The target was a peptidoglycan-binding domain-containing protein from Desulfosarcina.

Target sequence: FFRLSARHSDMEVFRIKGNLRLIKKLNLPAILEFAPPDGSGVRFMALVGLTDDELRLSDGDETFSVAPASLAGLWNGVAHIFWKNYFNYTGVIPISSPGEVILSLKVHLKAMGFPIQEMTAAYDTTTRLAVETIQARNGLAVDGMVGPMTKIALYNENPLLNGPRLAGGNPEQ

Starting nanobody, numbered sequentially along the chain: DVQLVESGGGLVQPGGSLRLSCAASESIFGSHYMAWYRQGPGEQRELVAVIYPGGNTIYADSVKGRFTISRDNAKNMVYLLMSNLRPEDTAVYYCNRLGRGPWGQGTQVTVSS

Predicted structure:
Amino acid sequence: FFRLSARHSDMEVFRIKGNLRLIKKLNLPAILEFAPPDGSGVRFMALVGLTDDELRLSDGDETFSVAPASLAGLWNGVAHIFWKNYFNYTGVIPISSPGEVILSLKVHLKAMGFPIQEMTAAYDTTTRLAVETIQARNGLAVDGMVGPMTKIALYNENPLLNGPRLAGGNPEQ
Amino acid sequence: DVQLVESGGGLVQPGGSLRLSCAASESIFGSHYMAWYRQGPGEQRELVAVIYPGGNTIYADSVKGRFTISRDNAKNMVYLLMSNLRPEDTAVYYCNRLGRGPWGQGTQVTVSS
């Protein structure tokens, strides 16, 4: 349903398991996956709004509000996150990554104000330190390796990267 | 696939100016991050400038203040205006979408007295 009505356009879907705090921090369009305890099938609800006191959910026809506490026992923490993969690369940087992908990472880090001195394809110490800084302040494993969650963290922190957001605005919300 | 062709290179004296052009075979309509790169003799390829879909630009420190990247979406063109050229700017210049290969032929810029 939601995928068909959302219209396909250069978006990627990333499945995560977590909690509402993580979903709010990511601030990306999301579909929550509900698995009823009786095993009757999986239901999908689009998350169209999230505040401390309210979730706004849609089944494609109607939108309704629920309190976050009412998800207890009903939601297993699985969500499908939609984002524009501005790298156009799904592997982990720098492991076996093309040099042009490493250069793209450096451009985005430099745009965020990090001191990137050499604009060559080398994954140097200044680049690794910048990545680790982003990972630390986003509560990620601090390993200097750019996997999907680090790509999303970079996407959220870079004001020059435009795309749909859960709140429809600035990723600092 | 998008084909990108670089042009506008040549021989120029120090302090001179050149404008490089990058023509796209299909629309790049502001949906792509476009970049110029260069590679001098025996050197690693270096990123020179990037223009974001929204028009913001990023430059390597070595060219900041001297080079200007721009784009004309209606003509499917990206440009690099190079001014106050120095011998160390001598290189083959390439354009591409940011983060993409493979590389085209490029256009040679030679800065020499």

All structures and outcomes described here are computed predictions, plausible but not verified by measurement.

## Mutant 1: position 33

The first mutation was Y to I at position 33, in the binder's CDR1, where the tyrosine lay against the target's Y86, H108 and L161. With this change, the binder was predicted to bind the target better, and I33 was carried forward.

The isoleucine kept only the contact with Y86, while the binder's Y52 now reached target L161. A smaller hydrophobic side chain may have let its neighbours settle more comfortably against the target.

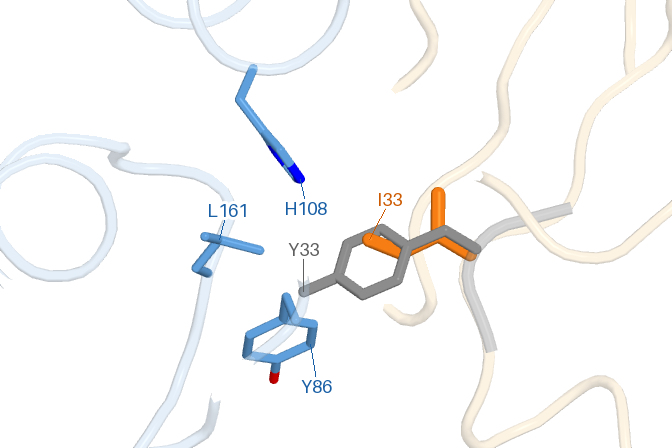
Y to I at position 33 beside target Y86, H108 and L161, with the old side chain gray, the new one orange and the target's residues blue. Here and below, any dashes link polar atoms that lie close in one sampled model; the description keeps to bonds found in a majority of the models.

## Mutant 2: positions 52 and 98

This mutant combined Y to R at position 52, in CDR2, with L to A at position 98, in CDR3. Y52 had rested on the target's V107, H108, L160 and L161 and hydrogen-bonded to H108, while L98 had covered target S104 and V107. The variant showed far poorer predicted binding than the best design so far and was dropped.

No reliable bound arrangement emerged. Arginine would bring a charge to a largely nonpolar patch and alanine would leave part of a helix uncovered, so either could have been responsible.

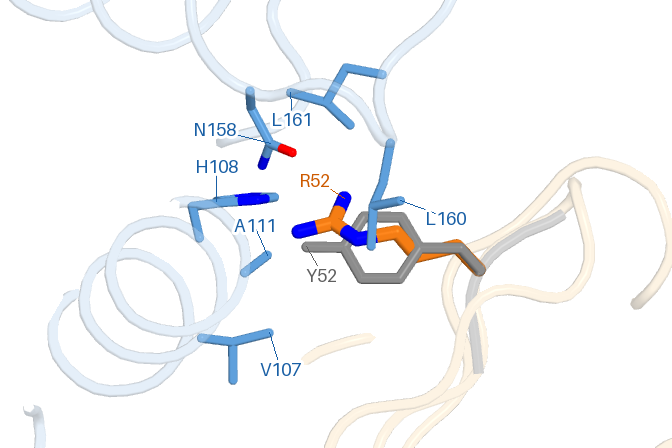
Y to R at position 52, overlaid on the earlier design's pose, with target V107, H108, L160 and L161.

## Mutant 3: positions 30, 31 and 52

The mutations were G to S at position 30, S to R at position 31 and Y to F at position 52. The two CDR1 residues had no lasting contact with the target, whereas Y52 had its nonpolar contacts and its bond to target H108. Relative to the best design so far, predicted binding stayed about the same, and the changes were not kept.

S30 remained out of contact, and R31 formed a salt bridge with target D10. F52, lacking the hydroxyl, gave up H108 but lay against target V107, A111, L160 and L161. The binder's I33 gained target L161, and its L47 lost target V107. Gains and losses may have cancelled, though the bond to H108 appeared dispensable.

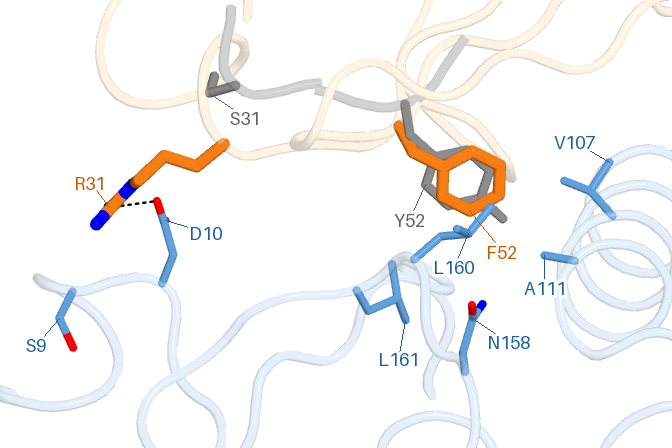
Y to F at position 52 and S to R at position 31, with target D10, V107, A111, L160 and L161.

## Mutant 4: positions 52, 58 and 101

Here the binder received Y to H at position 52, I to V at position 58 and G to L at position 101. Y52 sat between the target's V107/H108 helix and L160/L161 loop, I58 in CDR2 touched target V107, K110 and A111, and G101 in CDR3 grazed target E100. Predicted affinity for the target fell sharply, and the mutant was set aside.

Its position on the target could not be settled. Histidine and valine both offer less nonpolar surface than the residues they replaced, and leucine adds bulk and restricts the backbone, but these effects could not be separated.

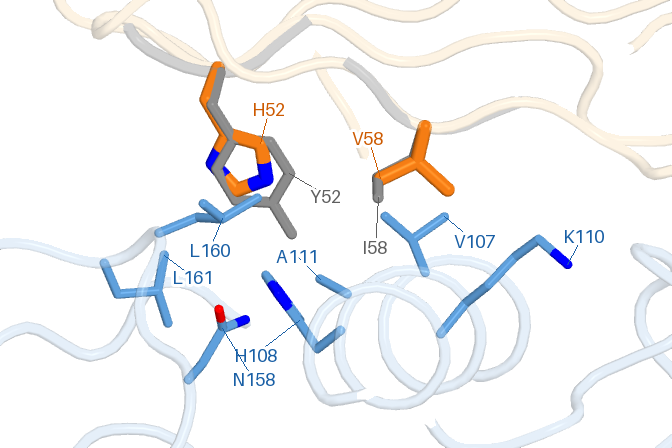
Y to H at position 52 and I to V at position 58, overlaid on the earlier design's pose, with target V107, H108, K110, A111 and L160.

## Mutant 5: positions 52 and 99

Y to S at position 52 removed the ring lying against target V107, H108, L160 and L161. It came with G to S at position 99, in CDR3, where the glycine only brushed target E100, V101 and S104. In the prediction, the pair hurt binding badly, and neither was retained.

Again there was no dependable model of the complex. Serine is probably too small and polar to cover the patch beneath position 52, although the loss of glycine's flexibility at 99 may also have mattered.

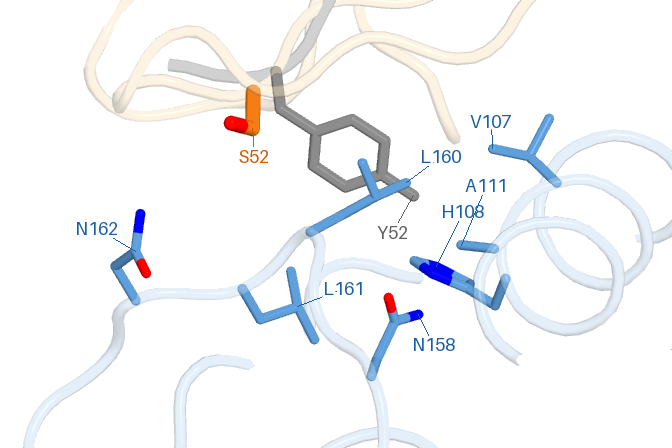
Y to S at position 52, with target V107, H108, A111, L160 and L161.

## Mutant 6: positions 59 and 98

This mutant carried Y to K at position 59, in CDR2, and L to I at position 98. Y59 had been in marginal contact with target K110, and L98 had rested on target S104 and V107. The binder bearing both was expected to hold the target less well than the best design so far, and it was discarded.

The new residues touched the same partners as the old, so the contacts did not explain the loss. Repulsion between the binder's K59 and the target's K110 was one possibility, and a poorer fit of the beta-branched isoleucine was another.

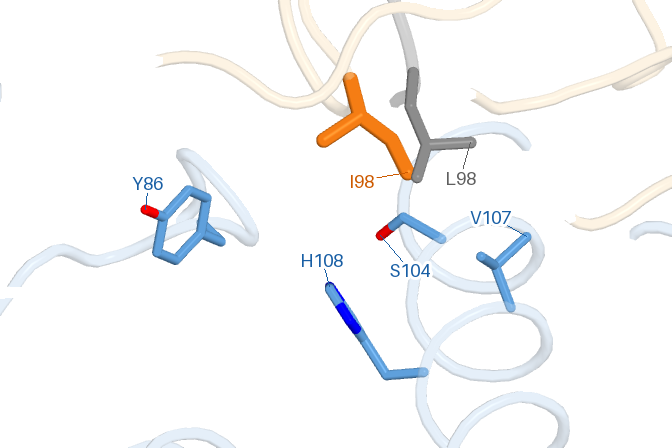
L to I at position 98, with target Y86, S104, V107 and H108.

## Mutant 7: position 100

The sole mutation was R to Y at position 100, in CDR3, where the arginine had leaned on target N88. With this substitution, the binder was predicted to bind about equally well, so the best design so far stayed in place.

The tyrosine nevertheless spread across target N88, Y89, P98, E100 and V101. Its backbone hydrogen-bonded to N88 and to the backbone of target F87. The broader footprint brought no clear advantage in this background, for reasons the contacts did not reveal.

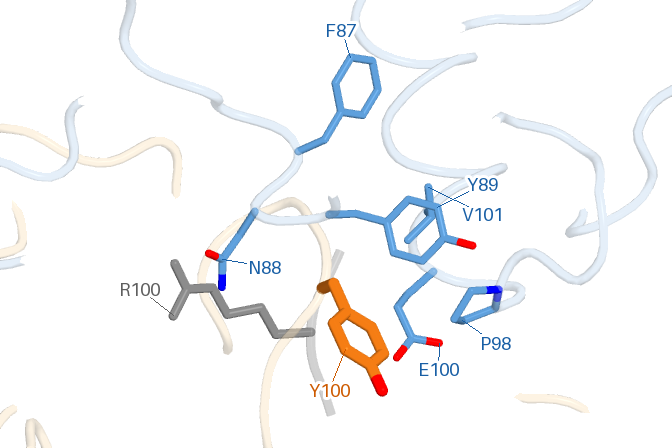
R to Y at position 100, with target F87, N88, Y89, P98, E100 and V101.

## Mutant 8: positions 52 and 100

Y to F at position 52 was now paired with R to Y at position 100. The old Y52 touched target V107, L160 and L161 and bonded to H108, and the old R100 touched target N88. This variant showed better predicted binding and became the best design so far, adding F52 and Y100 to I33.

F52 again lay against target V107, A111, L160 and L161. Y100 made its backbone bonds to target F87 and N88 and covered Y89, P98, E100 and V101. Elsewhere, the binder's S31 bonded to target K84 and I33 reached target L161, while L47 left target V107.

Each mutation had already appeared in a mutant with unchanged predicted binding, so the benefit probably depended on the combination. The two rings may have favored the same seating of the nanobody on separate hydrophobic patches.

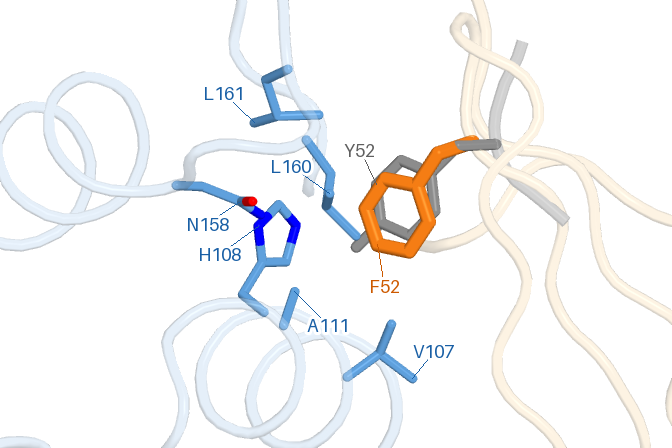
Y to F at position 52, with target V107, H108, A111, L160 and L161.

## Mutant 9: positions 52, 58 and 100

The mutations were F to Y at position 52, I to L at position 58 and Y to L at position 100. F52 spanned target V107, A111, L160 and L161, I58 touched target K110 and A111, and Y100 occupied the patch around target Y89 and P98. Against the best design so far, predicted binding deteriorated greatly, and the changes were rejected.

Y52 retained only target L160 and L161, and L58 merely skimmed target V107. L100 preserved the backbone bonds, but its side chain covered only target P98, while the binder's R97 picked up target N88. Packing had thinned at every mutated site, suggesting that the backbone bonds could not make up for lost side-chain fit.

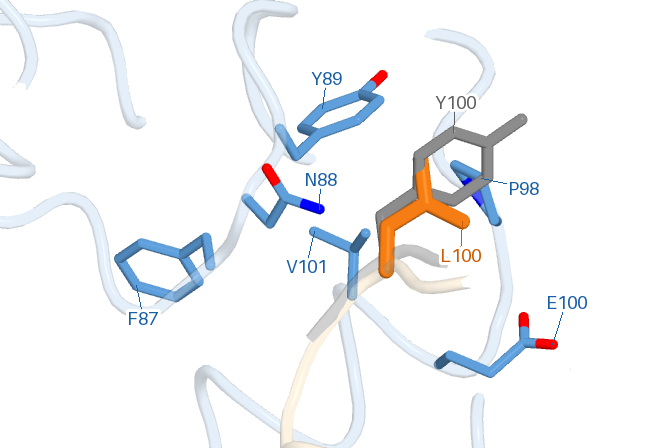
Y to L at position 100, with target F87, N88, Y89, P98, E100 and V101.

## Mutant 10: positions 52 and 56

F to Y at position 52 was combined with N to L at position 56, also in CDR2. F52 lay on target V107, A111, L160 and L161, and N56 rested against L160. Modelled affinity dropped steeply, and the mutant went no further.

Y52 regained the hydrogen bond to target H108 but lost L161, and L56 made only glancing contact with target A111 and L160. The binder's I33 lost target Y86, and its I58 lost target A111. Either mutation could have shifted the binder, and the restored bond apparently did not compensate.

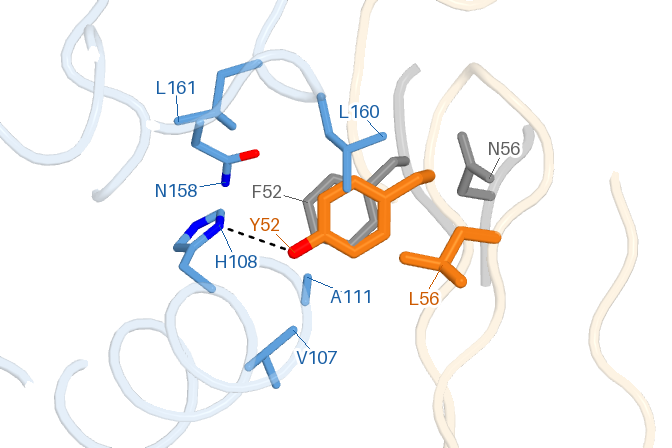
F to Y at position 52 and N to L at position 56, with target V107, H108, A111, L160 and L161.

## Mutant 11: position 31

S to R at position 31 was tested alone. The serine had hydrogen-bonded to target K84 through both its backbone and its side chain. The mutation neither helped nor hurt predicted binding appreciably and was not adopted.

R31 formed a salt bridge with target D10, but the bonds to K84 disappeared, as did a hydrogen bond from the binder's H32 to D10. One set of polar contacts seemed to have been traded for another of similar worth.

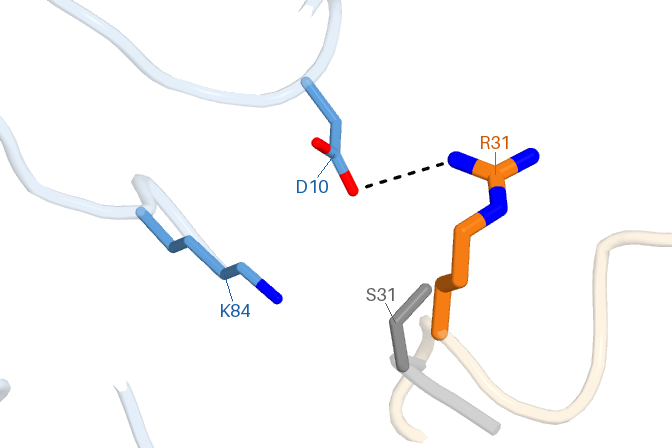
S to R at position 31, with target D10 and K84.

## Mutant 12: position 31

The next mutation was S to L at position 31, again replacing the serine bonded to target K84. The binder bearing it was predicted to hold the target about as well as the best design so far, which was retained.

L31 kept the backbone bond to K84, while the side-chain bond and the link from the binder's H32 to target D10 were lost. Since serine, arginine and leucine fared alike, this side chain probably contributed little by itself.

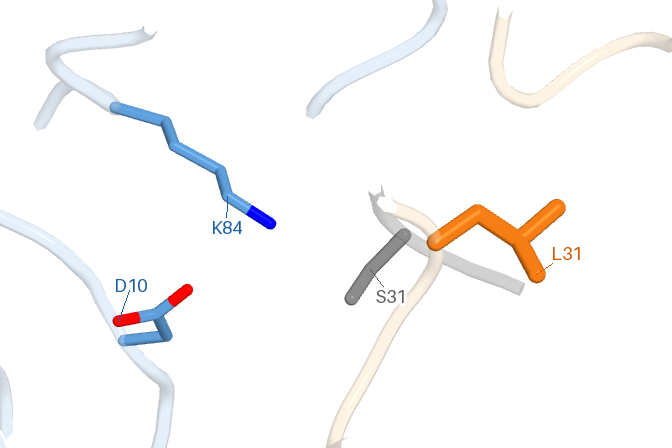
S to L at position 31, with target D10 and K84.

## Mutant 13: positions 50, 99 and 101

This mutant had V to Y at position 50, G to Y at position 99 and G to L at position 101. V50, in CDR2, touched target V107. G99 lay lightly against target Y86, F87, E100 and S104, and G101 against target N88 and E100. With these changes, the binder was predicted to bind far worse, and none was kept.

No trustworthy placement on the target was found. Every mutation enlarged a small residue facing the target, so crowding was a likely cause, though it could not be assigned to one position.

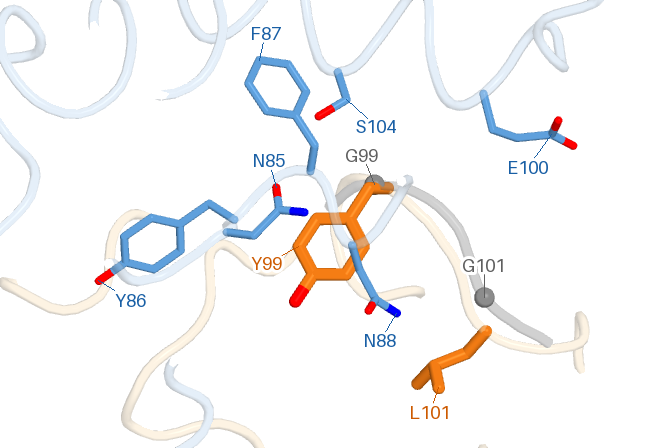
G to Y at position 99 and G to L at position 101, with target Y86, F87, N88, E100 and S104.

## Mutant 14: positions 97, 99 and 101

CDR3 received R to Q at position 97, G to Y at position 99 and G to T at position 101. R97 had just reached target D10 and N88, and the glycines flanking Y100 had brushed the target around F87, N88 and E100. The variant showed much poorer predicted binding and was abandoned.

Q97 had no stable contact, Y99 lay on target E100 and V101, and T101 scarcely met target N88. The unmutated Y100 lost its backbone bonds to target F87 and N88, and the binder's H32 lost its bond to target D10. The glycines may have allowed the close approach that Y100's backbone required, although the loss of R97 could also have contributed.

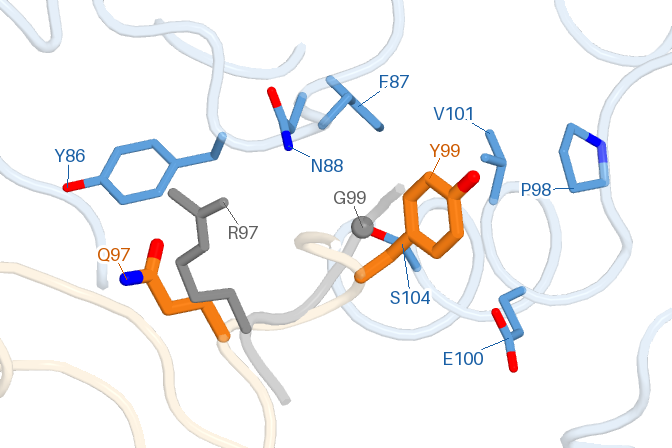
G to Y at position 99 and R to Q at position 97, with target F87, N88, E100 and V101.

## Mutant 15: positions 29, 31 and 32

CDR1 received F to V at position 29, S to R at position 31 and H to N at position 32. F29 had no persistent target contact, S31 bonded to target K84, and H32 bonded to target D10. Relative to the best design so far, predicted binding improved, and all three mutations were kept.

V29 stayed out of contact, and N32 lightly touched target K84 and Y86. R31 formed the salt bridge with D10 while keeping a backbone bond to K84, despite the nearness of that lysine's positive charge. The binder's Y100 lost its contact with target E100. Because R31 alone had made little difference, the gain probably required one or both of the other mutations, perhaps through a reshaping of CDR1.

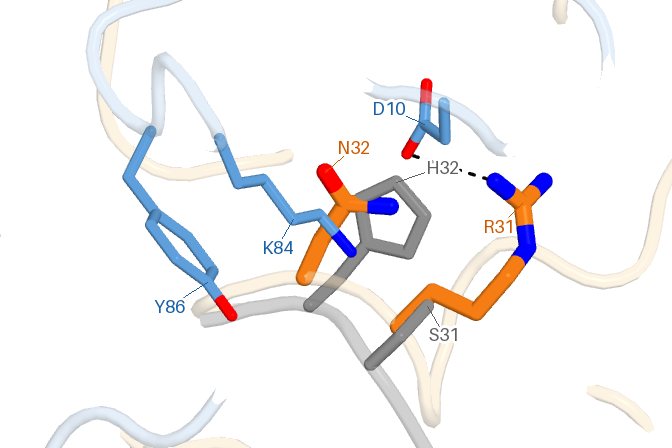
S to R at position 31 and H to N at position 32, with target D10, K84 and Y86.

## The resulting design

Mutant 15 was the best design overall, with a confidently modelled interface and far better predicted binding than the starting nanobody. It carried V29, R31, N32, I33, F52 and Y100.

Final sequence: DVQLVESGGGLVQPGGSLRLSCAASESIVGRNIMAWYRQGPGEQRELVAVIFPGGNTIYADSVKGRFTISRDNAKNMVYLLMSNLRPEDTAVYYCNRLGYGPWGQGTQVTVSS

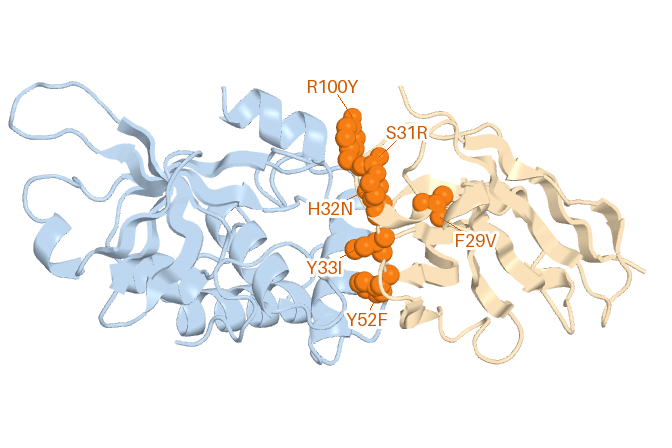
The whole final complex, with the target pale blue, the binder pale orange and the side chains that differ from the start as orange spheres.

## What the predictions favored

The predictions favored an aromatic ring at each of two target patches: the binder's F52 on V107, A111, L160 and L161, and its Y100 on Y89, P98 and V101, with backbone bonds to F87 and N88. Aliphatic residues filled in around them, with I33 on target Y86 and L161, V50 and L98 on target V107, and I58 on target K110 and A111. The binder's P53, N56 and W103 added contacts with target Y86, L160 and E100, respectively. Position 31 tolerated varied side chains, and an arginine reaching target D10 was favored only as part of the set with V29 and N32.

The predictions disfavored mutants with arginine, histidine or serine at binder position 52, and those that restored tyrosine there once F52 and Y100 were in place. They also disfavored every mutant that replaced the binder's G99 or G101, or altered V50, N56, I58 or L98. All of these changes came in combinations, so they argued for caution at those sites without establishing the cost of any single mutation.